Q: The target is a DUF7742 domain-containing protein from Rhodobacterales, possibly just one domain of it: MRPVQLADLEIAARVVAAQPAPARRAMVKLLCDQADMADIYRLGCGLAHPKFGTGTLMSAAMKHPQPVKPATSEPAFLTSLALLCAHLGGITPVDM

The binder is a nanobody, starting as: EVQLVESGGGLVQAGGSLRLSCVASGITLSDRYIAWYRQPPGNERDWVATISETVTIYADSVKGRFTVSRDNAKNTLYLQMNSLEPEDTATYYCWDYKLKIWGQGTLVTVSS

This is the structural model for those sequences.
Amino acid sequence: MRPVQLADLEIAARVVAAQPAPARRAMVKLLCDQADMADIYRLGCGLAHPKFGTGTLMSAAMKHPQPVKPATSEPAFLTSLALLCAHLGGITPVDM
Amino acid sequence: EVQLVESGGGLVQAGGSLRLSCVASGITLSDRYIAWYRQPPGNERDWVATISETVTIYADSVKGRFTVSRDNAKNTLYLQMNSLEPEDTATYYCWDYKLKIWGQGTLVTVSS
Repeated sequence: MRPVQLADLEIAARVVAAQPAPARRAMVKLLCDQADMADIYRLGCGLAHPKFGTGTLMSAAMKHPQPVKPATSEPAFLTSLALLCAHLGGITPVDM
Repeated sequence: EVQLVESGGGLVQAGGSLRLSCVASGITLSDRYIAWYRQPPGNERDWVATISETVTIYADSVKGRFTVSRDNAKNTLYLQMNSLEPEDTATYYCWDYKLKIWGQGTLVTVSS
């Protein structure tokens, strides 16, 4: 994926937090995979991917249903942000 | 040390087929984004195809003629090239997206 900015993390963490707790790790992986595929697609043909965006984490996250309001629980958002950071840092979240 | 080694290049007649191999060492291919690129003589490298865990995407110029597959037991990526044209003449490279590393390349020459 393209370099991750703080705004990317905020938008992606809200999408992840909207998932049931057991599904959040899978959603983190899905968003990151979609951003990576869109980045490779853009590097290959110079175009945004119609389903996965422009190669940023934010653009991939914005292809998913946005919460009607921001994440309603700070713990759910913080947990989701921690899962994203662990995945991007290559850390296994087994001890988190 | 991570290495990617391409093989299977050669001379082939137009309309023919060829299968290229990319053998990886030092990484496991099963969960990586690996791309095929090609460099025609005297030109820049062009993207051909990318394989991920879940999907494969192709350049429009090769769609329907080229197929990427993976053999995880052999840690090997394949490029099956069918209906070859003289415009497909190039050195073919595999490339790892995460590490930004290239193989040495394998030359494919398509004669009319």

Where is the site?

A: It covers a helical stretch of the target from Lys29 to Gly44, plus loop residues Met1, His49 and Phe52. Numbering is sequential along each chain, not an antibody scheme. All structures and binding effects here come from computation rather than measurement.

Q: Each step alters the parent sequence, the best design so far. Does Tyr97Arg, in the binder's CDR3, give the target a stronger partner?

A: The starting design has no reliable pose, so Tyr97's contacts are unknown. The prediction is a far stronger partner, and the substitution is kept. Arg97 forms a salt bridge with target Asp36 and rests against Ile40, which probably anchors the nanobody.

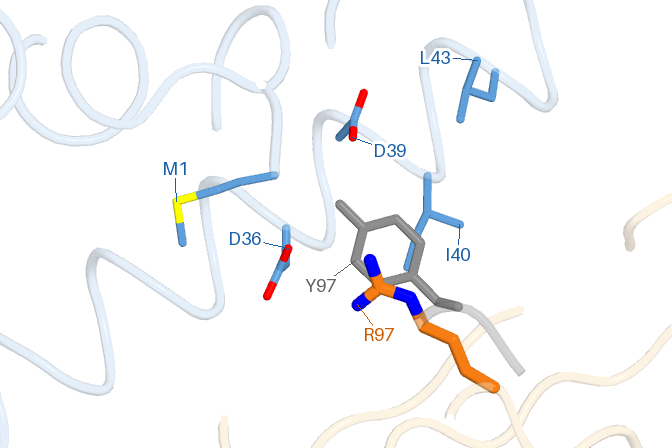
Tyr97Arg, with the old side chain gray, the new one orange, and target Met1, Asp36, Asp39, Ile40 and Leu43 blue. Dashes in these pictures mark polar contacts in a single prediction; some don't hold up in repeat predictions, and the text doesn't count them.

Q: Thr50, in CDR2, lies against target Met37 and Ile40. Would Thr50Val leave binding unaffected?

A: No, predicted binding drops sharply, so threonine stays. Valine keeps both contacts, but binder Tyr33 loses those same partners and shifts toward target Asp33, while binder Trp47 leaves target Cys45. The cost may lie in disturbing its neighbours.

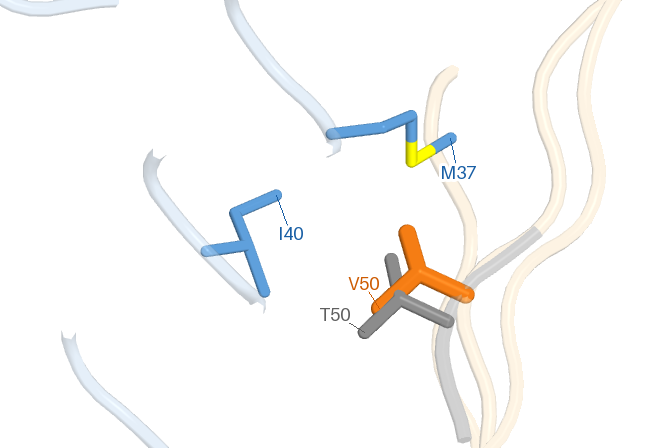
Thr50Val with target Met37 and Ile40.

Q: Ile57, in CDR2, touches target Met37, Ile40, Tyr41, His49 and Phe52. Up, down or flat after Ile57Leu?

A: Far down in the prediction, with no reliable pose, so it is discarded. Leucine is just as hydrophobic but branches farther from the backbone, suggesting that shape matters here.

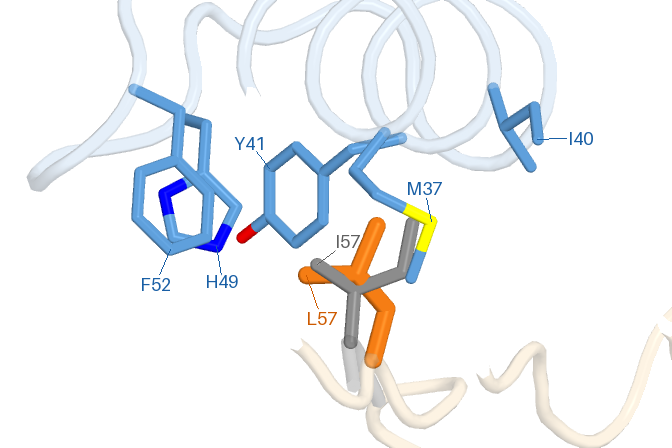
Ile57Leu with target Met37, Ile40, Tyr41, His49 and Phe52.

Q: Val55, also in CDR2, contacts target Met37 and Phe52. Does Val55Trp make a stronger partner?

A: No, a weaker one is predicted, and valine remains. Tryptophan reaches target Asp33 and Ile40 but gives up Phe52. Its bulk seems to crowd the binder's Tyr33 and Thr50 off Met37, and Tyr33 also loses a hydrogen bond.

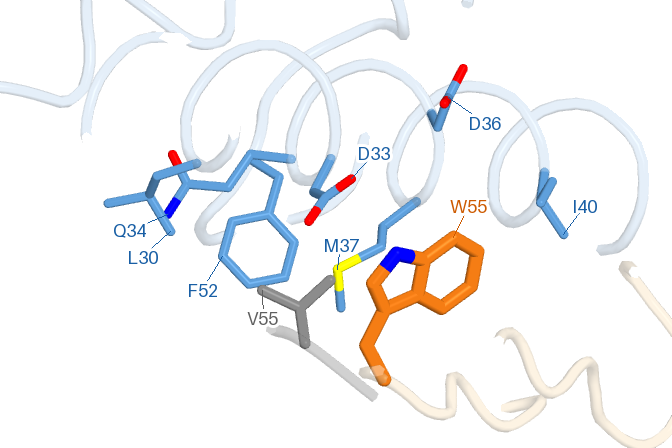
Val55Trp with target Asp33, Met37, Ile40, Phe52 and neighbours.

Q: The binder's Tyr33, in CDR1, hydrogen-bonds to target Asp33 and Asp36 and packs against Asp36, Met37 and Ile40. Is Tyr33Trp neutral?

A: No, computed binding falls steeply, and the parent sequence stands. No dependable pose emerges. The larger ring, lacking the hydroxyl, probably cannot serve both aspartates.

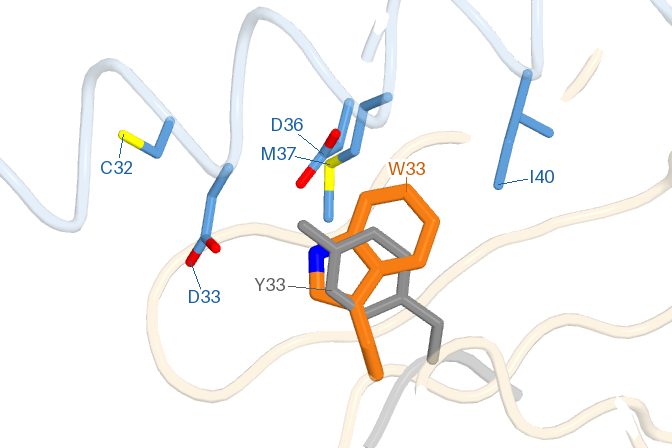
Tyr33Trp with target Cys32, Asp33, Asp36, Met37 and Ile40.

Q: Glu53, in CDR2, makes a salt bridge with target Lys29. Up, down or flat after Glu53Gln?

A: Flat, as modelled, so glutamate stays. Glutamine still lies against Lys29 and hydrogen-bonds to it, so a neutral polar partner appears sufficient.

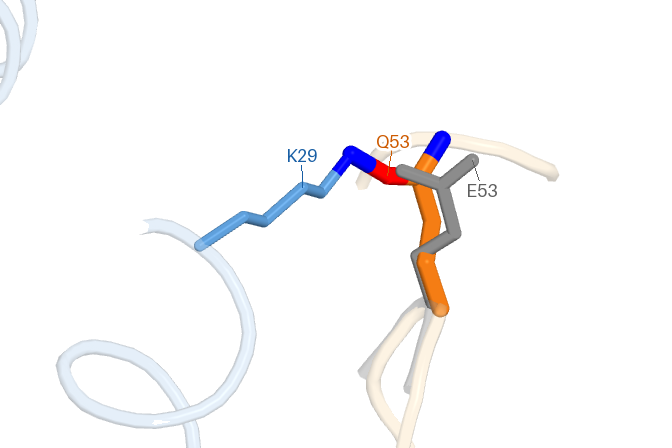
Glu53Gln with target Lys29.

Q: Back to Val55, against target Met37 and Phe52. Does Val55Ile beat the parent sequence?

A: Yes, it is a stronger predicted partner and carries forward. Isoleucine keeps both contacts and adds target Asp33 and Gln34, though binder Ile57 loses His49. One extra carbon likely extends the packing without tryptophan's crowding.

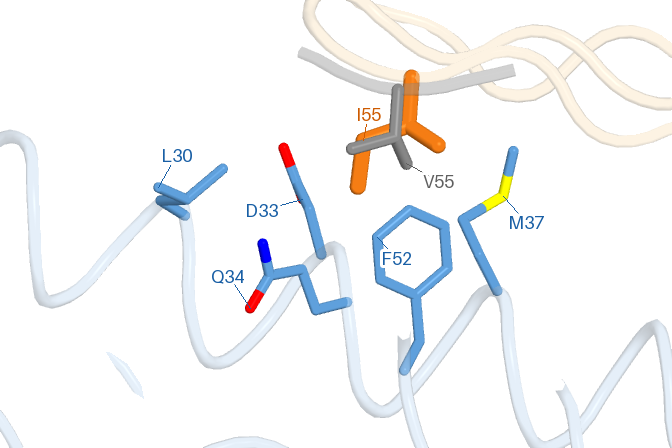
Val55Ile with target Leu30, Asp33, Gln34, Met37 and Phe52.

Q: With Ile55 in place, Thr50 still touches target Met37 and Ile40. Would Thr50Val now leave binding unchanged?

A: No, binding is expected to drop, and threonine is retained. Valine holds the same contacts, but binder Tyr33 and Ile57 both lose Ile40, again pointing to an indirect cost.

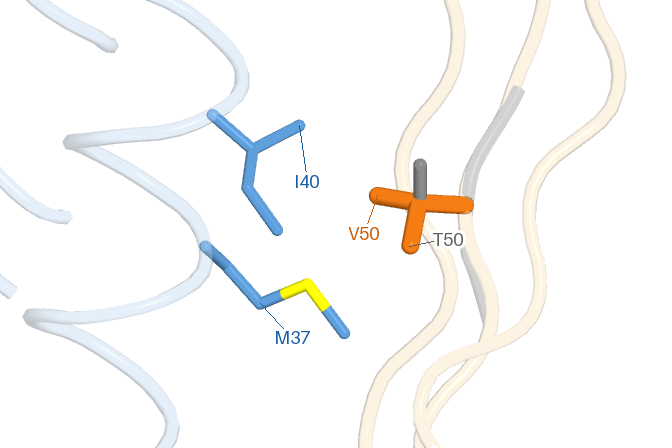
Thr50Val with target Met37 and Ile40.

Q: Binder Tyr33 still hydrogen-bonds to target Asp33 and Asp36, beside Met37 and Ile40. Which way does binding go after Tyr33Arg?

A: Up, by prediction, and arginine joins the parent sequence. It gives up Ile40 but forms salt bridges with both aspartates and still touches Met37. Binder Ser52 gains a hydrogen bond to target Asp33, and Arg97 a salt bridge with target Asp39. Positive charge evidently suits this acidic face.

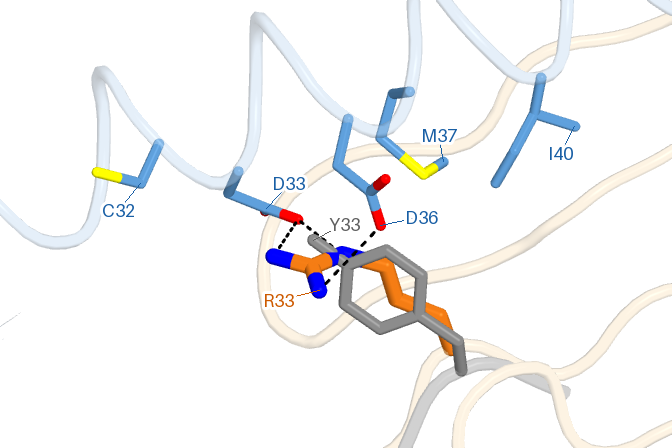
Tyr33Arg with target Cys32, Asp33, Asp36, Met37 and Ile40.

Q: Besides that hydrogen bond, the binder's Ser52, in CDR2, contacts target Met37. Does Ser52Val give a stronger partner?

A: No, a far weaker one in the model, so it is dropped. The pose becomes uncertain. Valine cannot make the hydrogen bond and may be too bulky here.

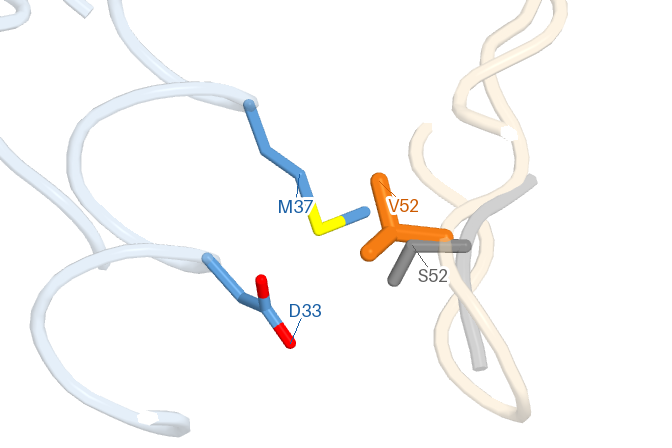
Ser52Val with target Asp33 and Met37.

Q: Ile51, in CDR2, only grazes target Met37. Is it true that Ile51Val would make no difference?

A: No, predicted binding drops, and isoleucine stays. Valine grazes Met37 too, but binder Arg97 loses its salt bridge with target Asp39. The local contacts do not explain this; Ile51 may support the loop from within.

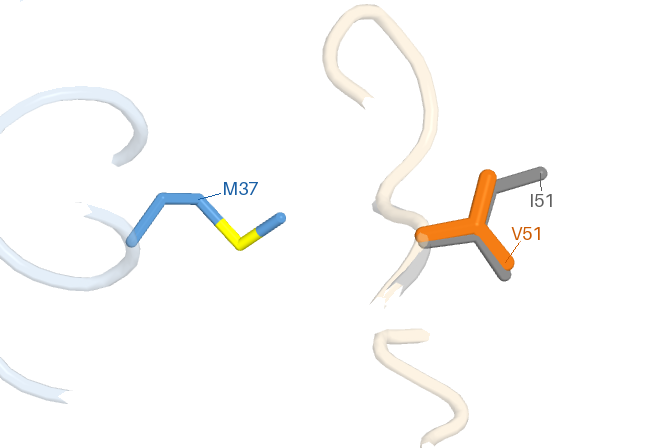
Ile51Val with target Met37.

Q: Ile55 lies against target Asp33, Gln34, Met37 and Phe52. Up, down or flat after Ile55Thr?

A: Computed binding is about flat, and Ile55 remains. Threonine keeps only Met37 and Phe52, while binder Thr54 picks up target Leu30, perhaps compensating. A compact, branched side chain seems to fit even with a hydroxyl.

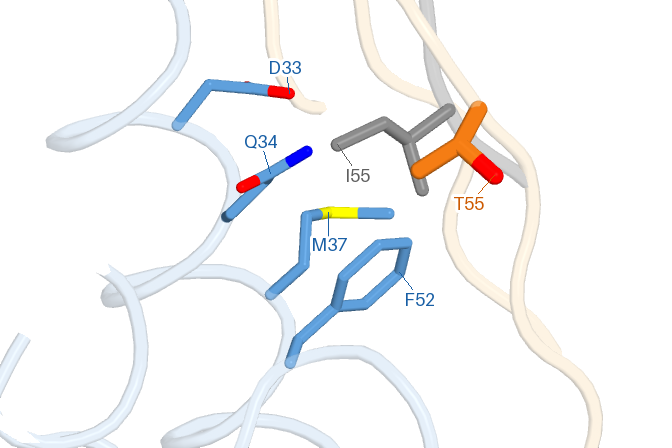
Ile55Thr with target Asp33, Gln34, Met37 and Phe52.

Q: Binder Arg33 pairs with target Asp33 and Asp36 and touches Met37. Does Arg33Val improve on it?

A: No, the predicted partner is weaker, so arginine stays. Valine touches only target Asp33. Both salt bridges go, as do hydrogen bonds from binder Ser52 and Thr54 to that aspartate. A new backbone hydrogen bond between binder Asp31 and target Lys29 apparently cannot compensate.

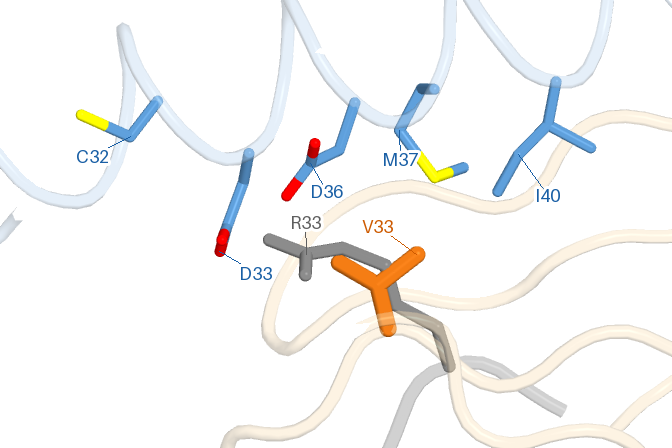
Arg33Val with target Cys32, Asp33, Asp36, Met37 and Ile40.

Q: The parent sequence now has Arg33, with Thr50 still against target Met37 and Ile40. Would Thr50Val leave binding unaffected here?

A: No, modelled binding rises, and Val50 is adopted. Its partners are unchanged, and binder Arg33, Ile55 and Ile57 each lose some packing, so contacts do not explain the gain. Only Tyr33Arg separates this background from the previous attempt. Possibly valine suits the hydrophobic patch once tyrosine no longer shares Ile40.

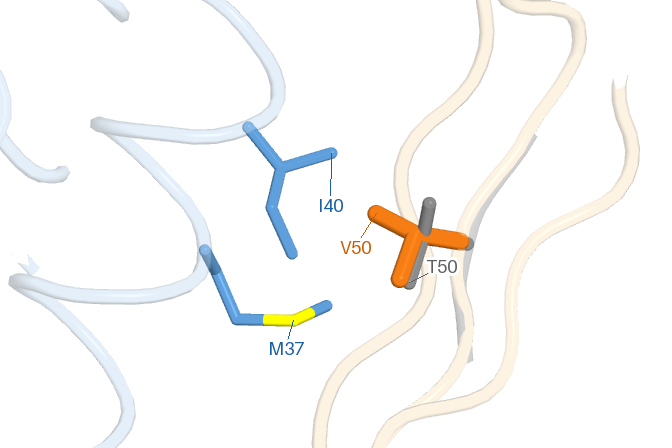
Thr50Val with target Met37 and Ile40.

Q: Ile57 now contacts target Met37, Tyr41, His49 and Phe52. Up, down or flat after Ile57Gln?

A: Steeply down in the prediction, with no trustworthy pose, so it is rejected. A polar amide is probably a poor match for this largely hydrophobic, aromatic pocket.

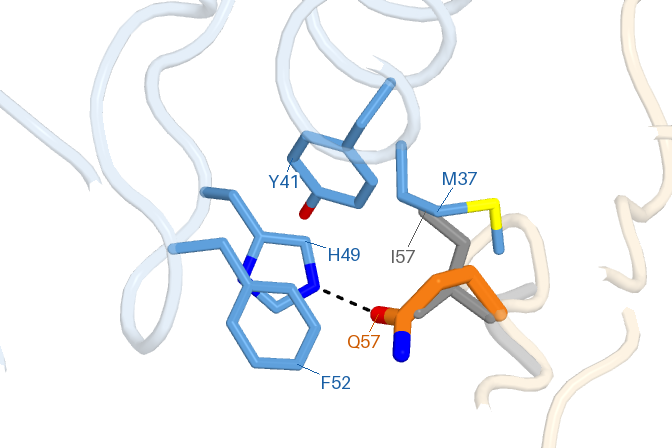
Ile57Gln with target Met37, Tyr41, His49 and Phe52.

Q: Tyr58, in CDR2, just brushes target Tyr41. Does Tyr58Phe make a stronger partner?

A: No, an equivalent one is expected, and tyrosine stays. Phenylalanine has the same marginal contact, so the hydroxyl seems to contribute little.

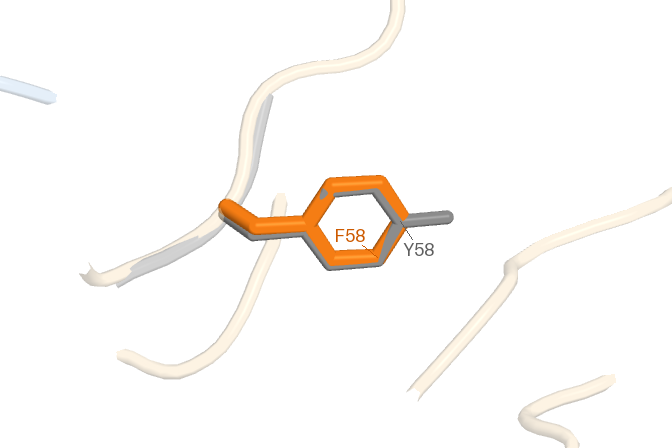
Tyr58Phe, with no target residue near enough to draw.

Q: Would Tyr58Arg, at that same glancing contact with target Tyr41, leave binding unaffected?

A: Yes, essentially unaffected in the model, so the parent sequence stands. Arginine also only skims Tyr41. Added positive charge presumably needs an acidic partner within reach.

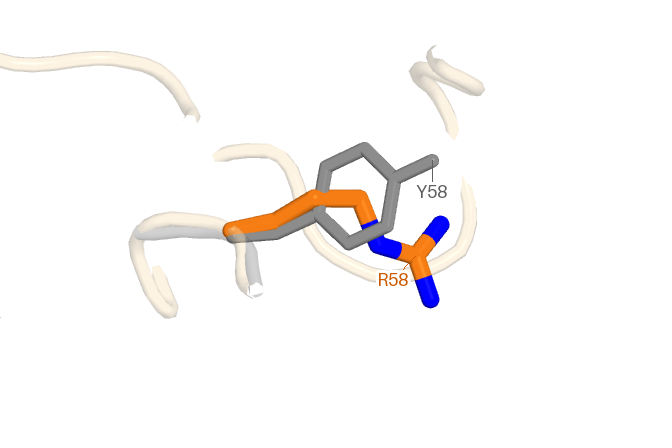
Tyr58Arg, with no target residue near enough to draw.

Q: Binder Arg33 bridges target Asp33 and Asp36 and rests on Met37. Up, down or flat after Arg33Lys?

A: Down, as computed, and arginine is retained. Lysine keeps both salt bridges and even adds target Ile40, so the contacts alone give no explanation. Arginine's broad guanidinium group may hydrogen-bond to two carboxylates better than a single amine can.

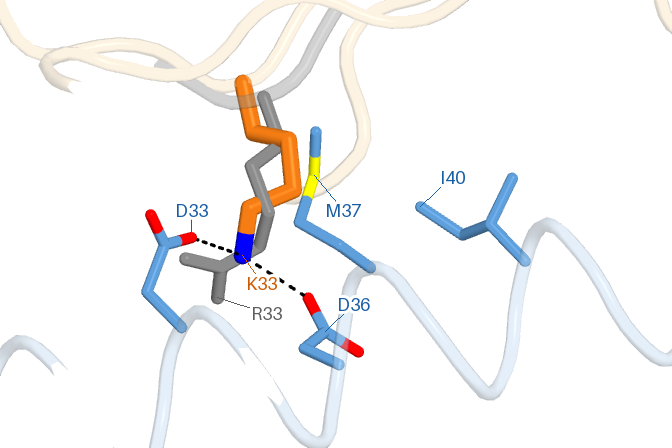
Arg33Lys with target Asp33, Asp36, Met37 and Ile40.

Q: Ile57 still sits among target Met37, Tyr41, His49 and Phe52. Does Ile57Lys give a stronger partner?

A: No, a far weaker one is predicted, and isoleucine stays. No reliable pose results. Burying a charge is likely costly, and lysine, like leucine and glutamine, lacks isoleucine's branch next to the backbone.

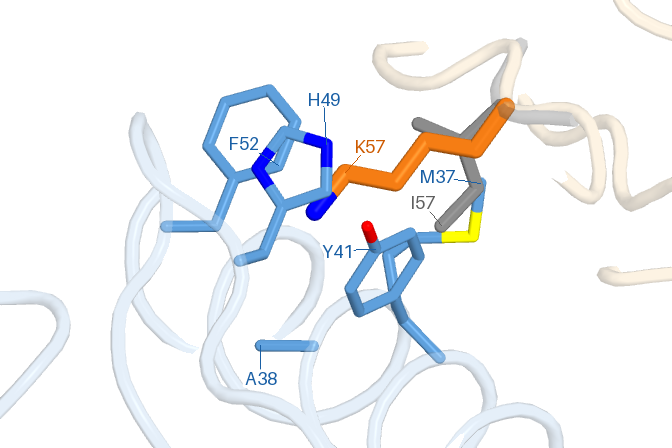
Ile57Lys, laid onto the parent sequence's pose, with target Met37, Ala38, Tyr41, His49 and Phe52.

Q: Which design is best overall?

A: The one carrying Tyr33Arg, Thr50Val, Val55Ile and Tyr97Arg. It has a confidently modelled interface and is predicted to bind far better than the start: EVQLVESGGGLVQAGGSLRLSCVASGITLSDRRIAWYRQPPGNERDWVAVISETITIYADSVKGRFTVSRDNAKNTLYLQMNSLEPEDTATYYCWDRKLKIWGQGTLVTVSS

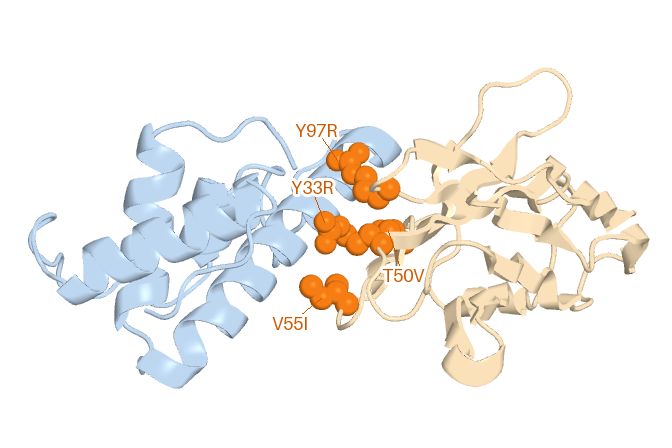
The final complex, with the target pale blue, the binder pale orange and side chains that differ from the start as orange spheres.

Q: What does this target want from a binder?

A: The predictions favor positive charge against its aspartates and closely fitted hydrophobic side chains beside them. Binder Arg33 pairs with target Asp33 and Asp36, and Arg97 with Asp36 and Asp39. The binder's small, polar Ser52 adds a hydrogen bond to target Asp33.

Binder Val50, Ile55 and Ile57 surround target Met37, while framework Trp47 covers target Ile40, Tyr41 and Gly44. Binder position 57 is strict about isoleucine, 55 also accepts threonine, and valine at 50 is favored only after Tyr33Arg. Position 53 takes glutamate or glutamine opposite target Lys29, and 58 is tolerant.

The predictions argue against tryptophan at binder positions 33 or 55, trading Arg33 for lysine or valine, valine at 51 or 52, and leucine, glutamine or lysine at 57.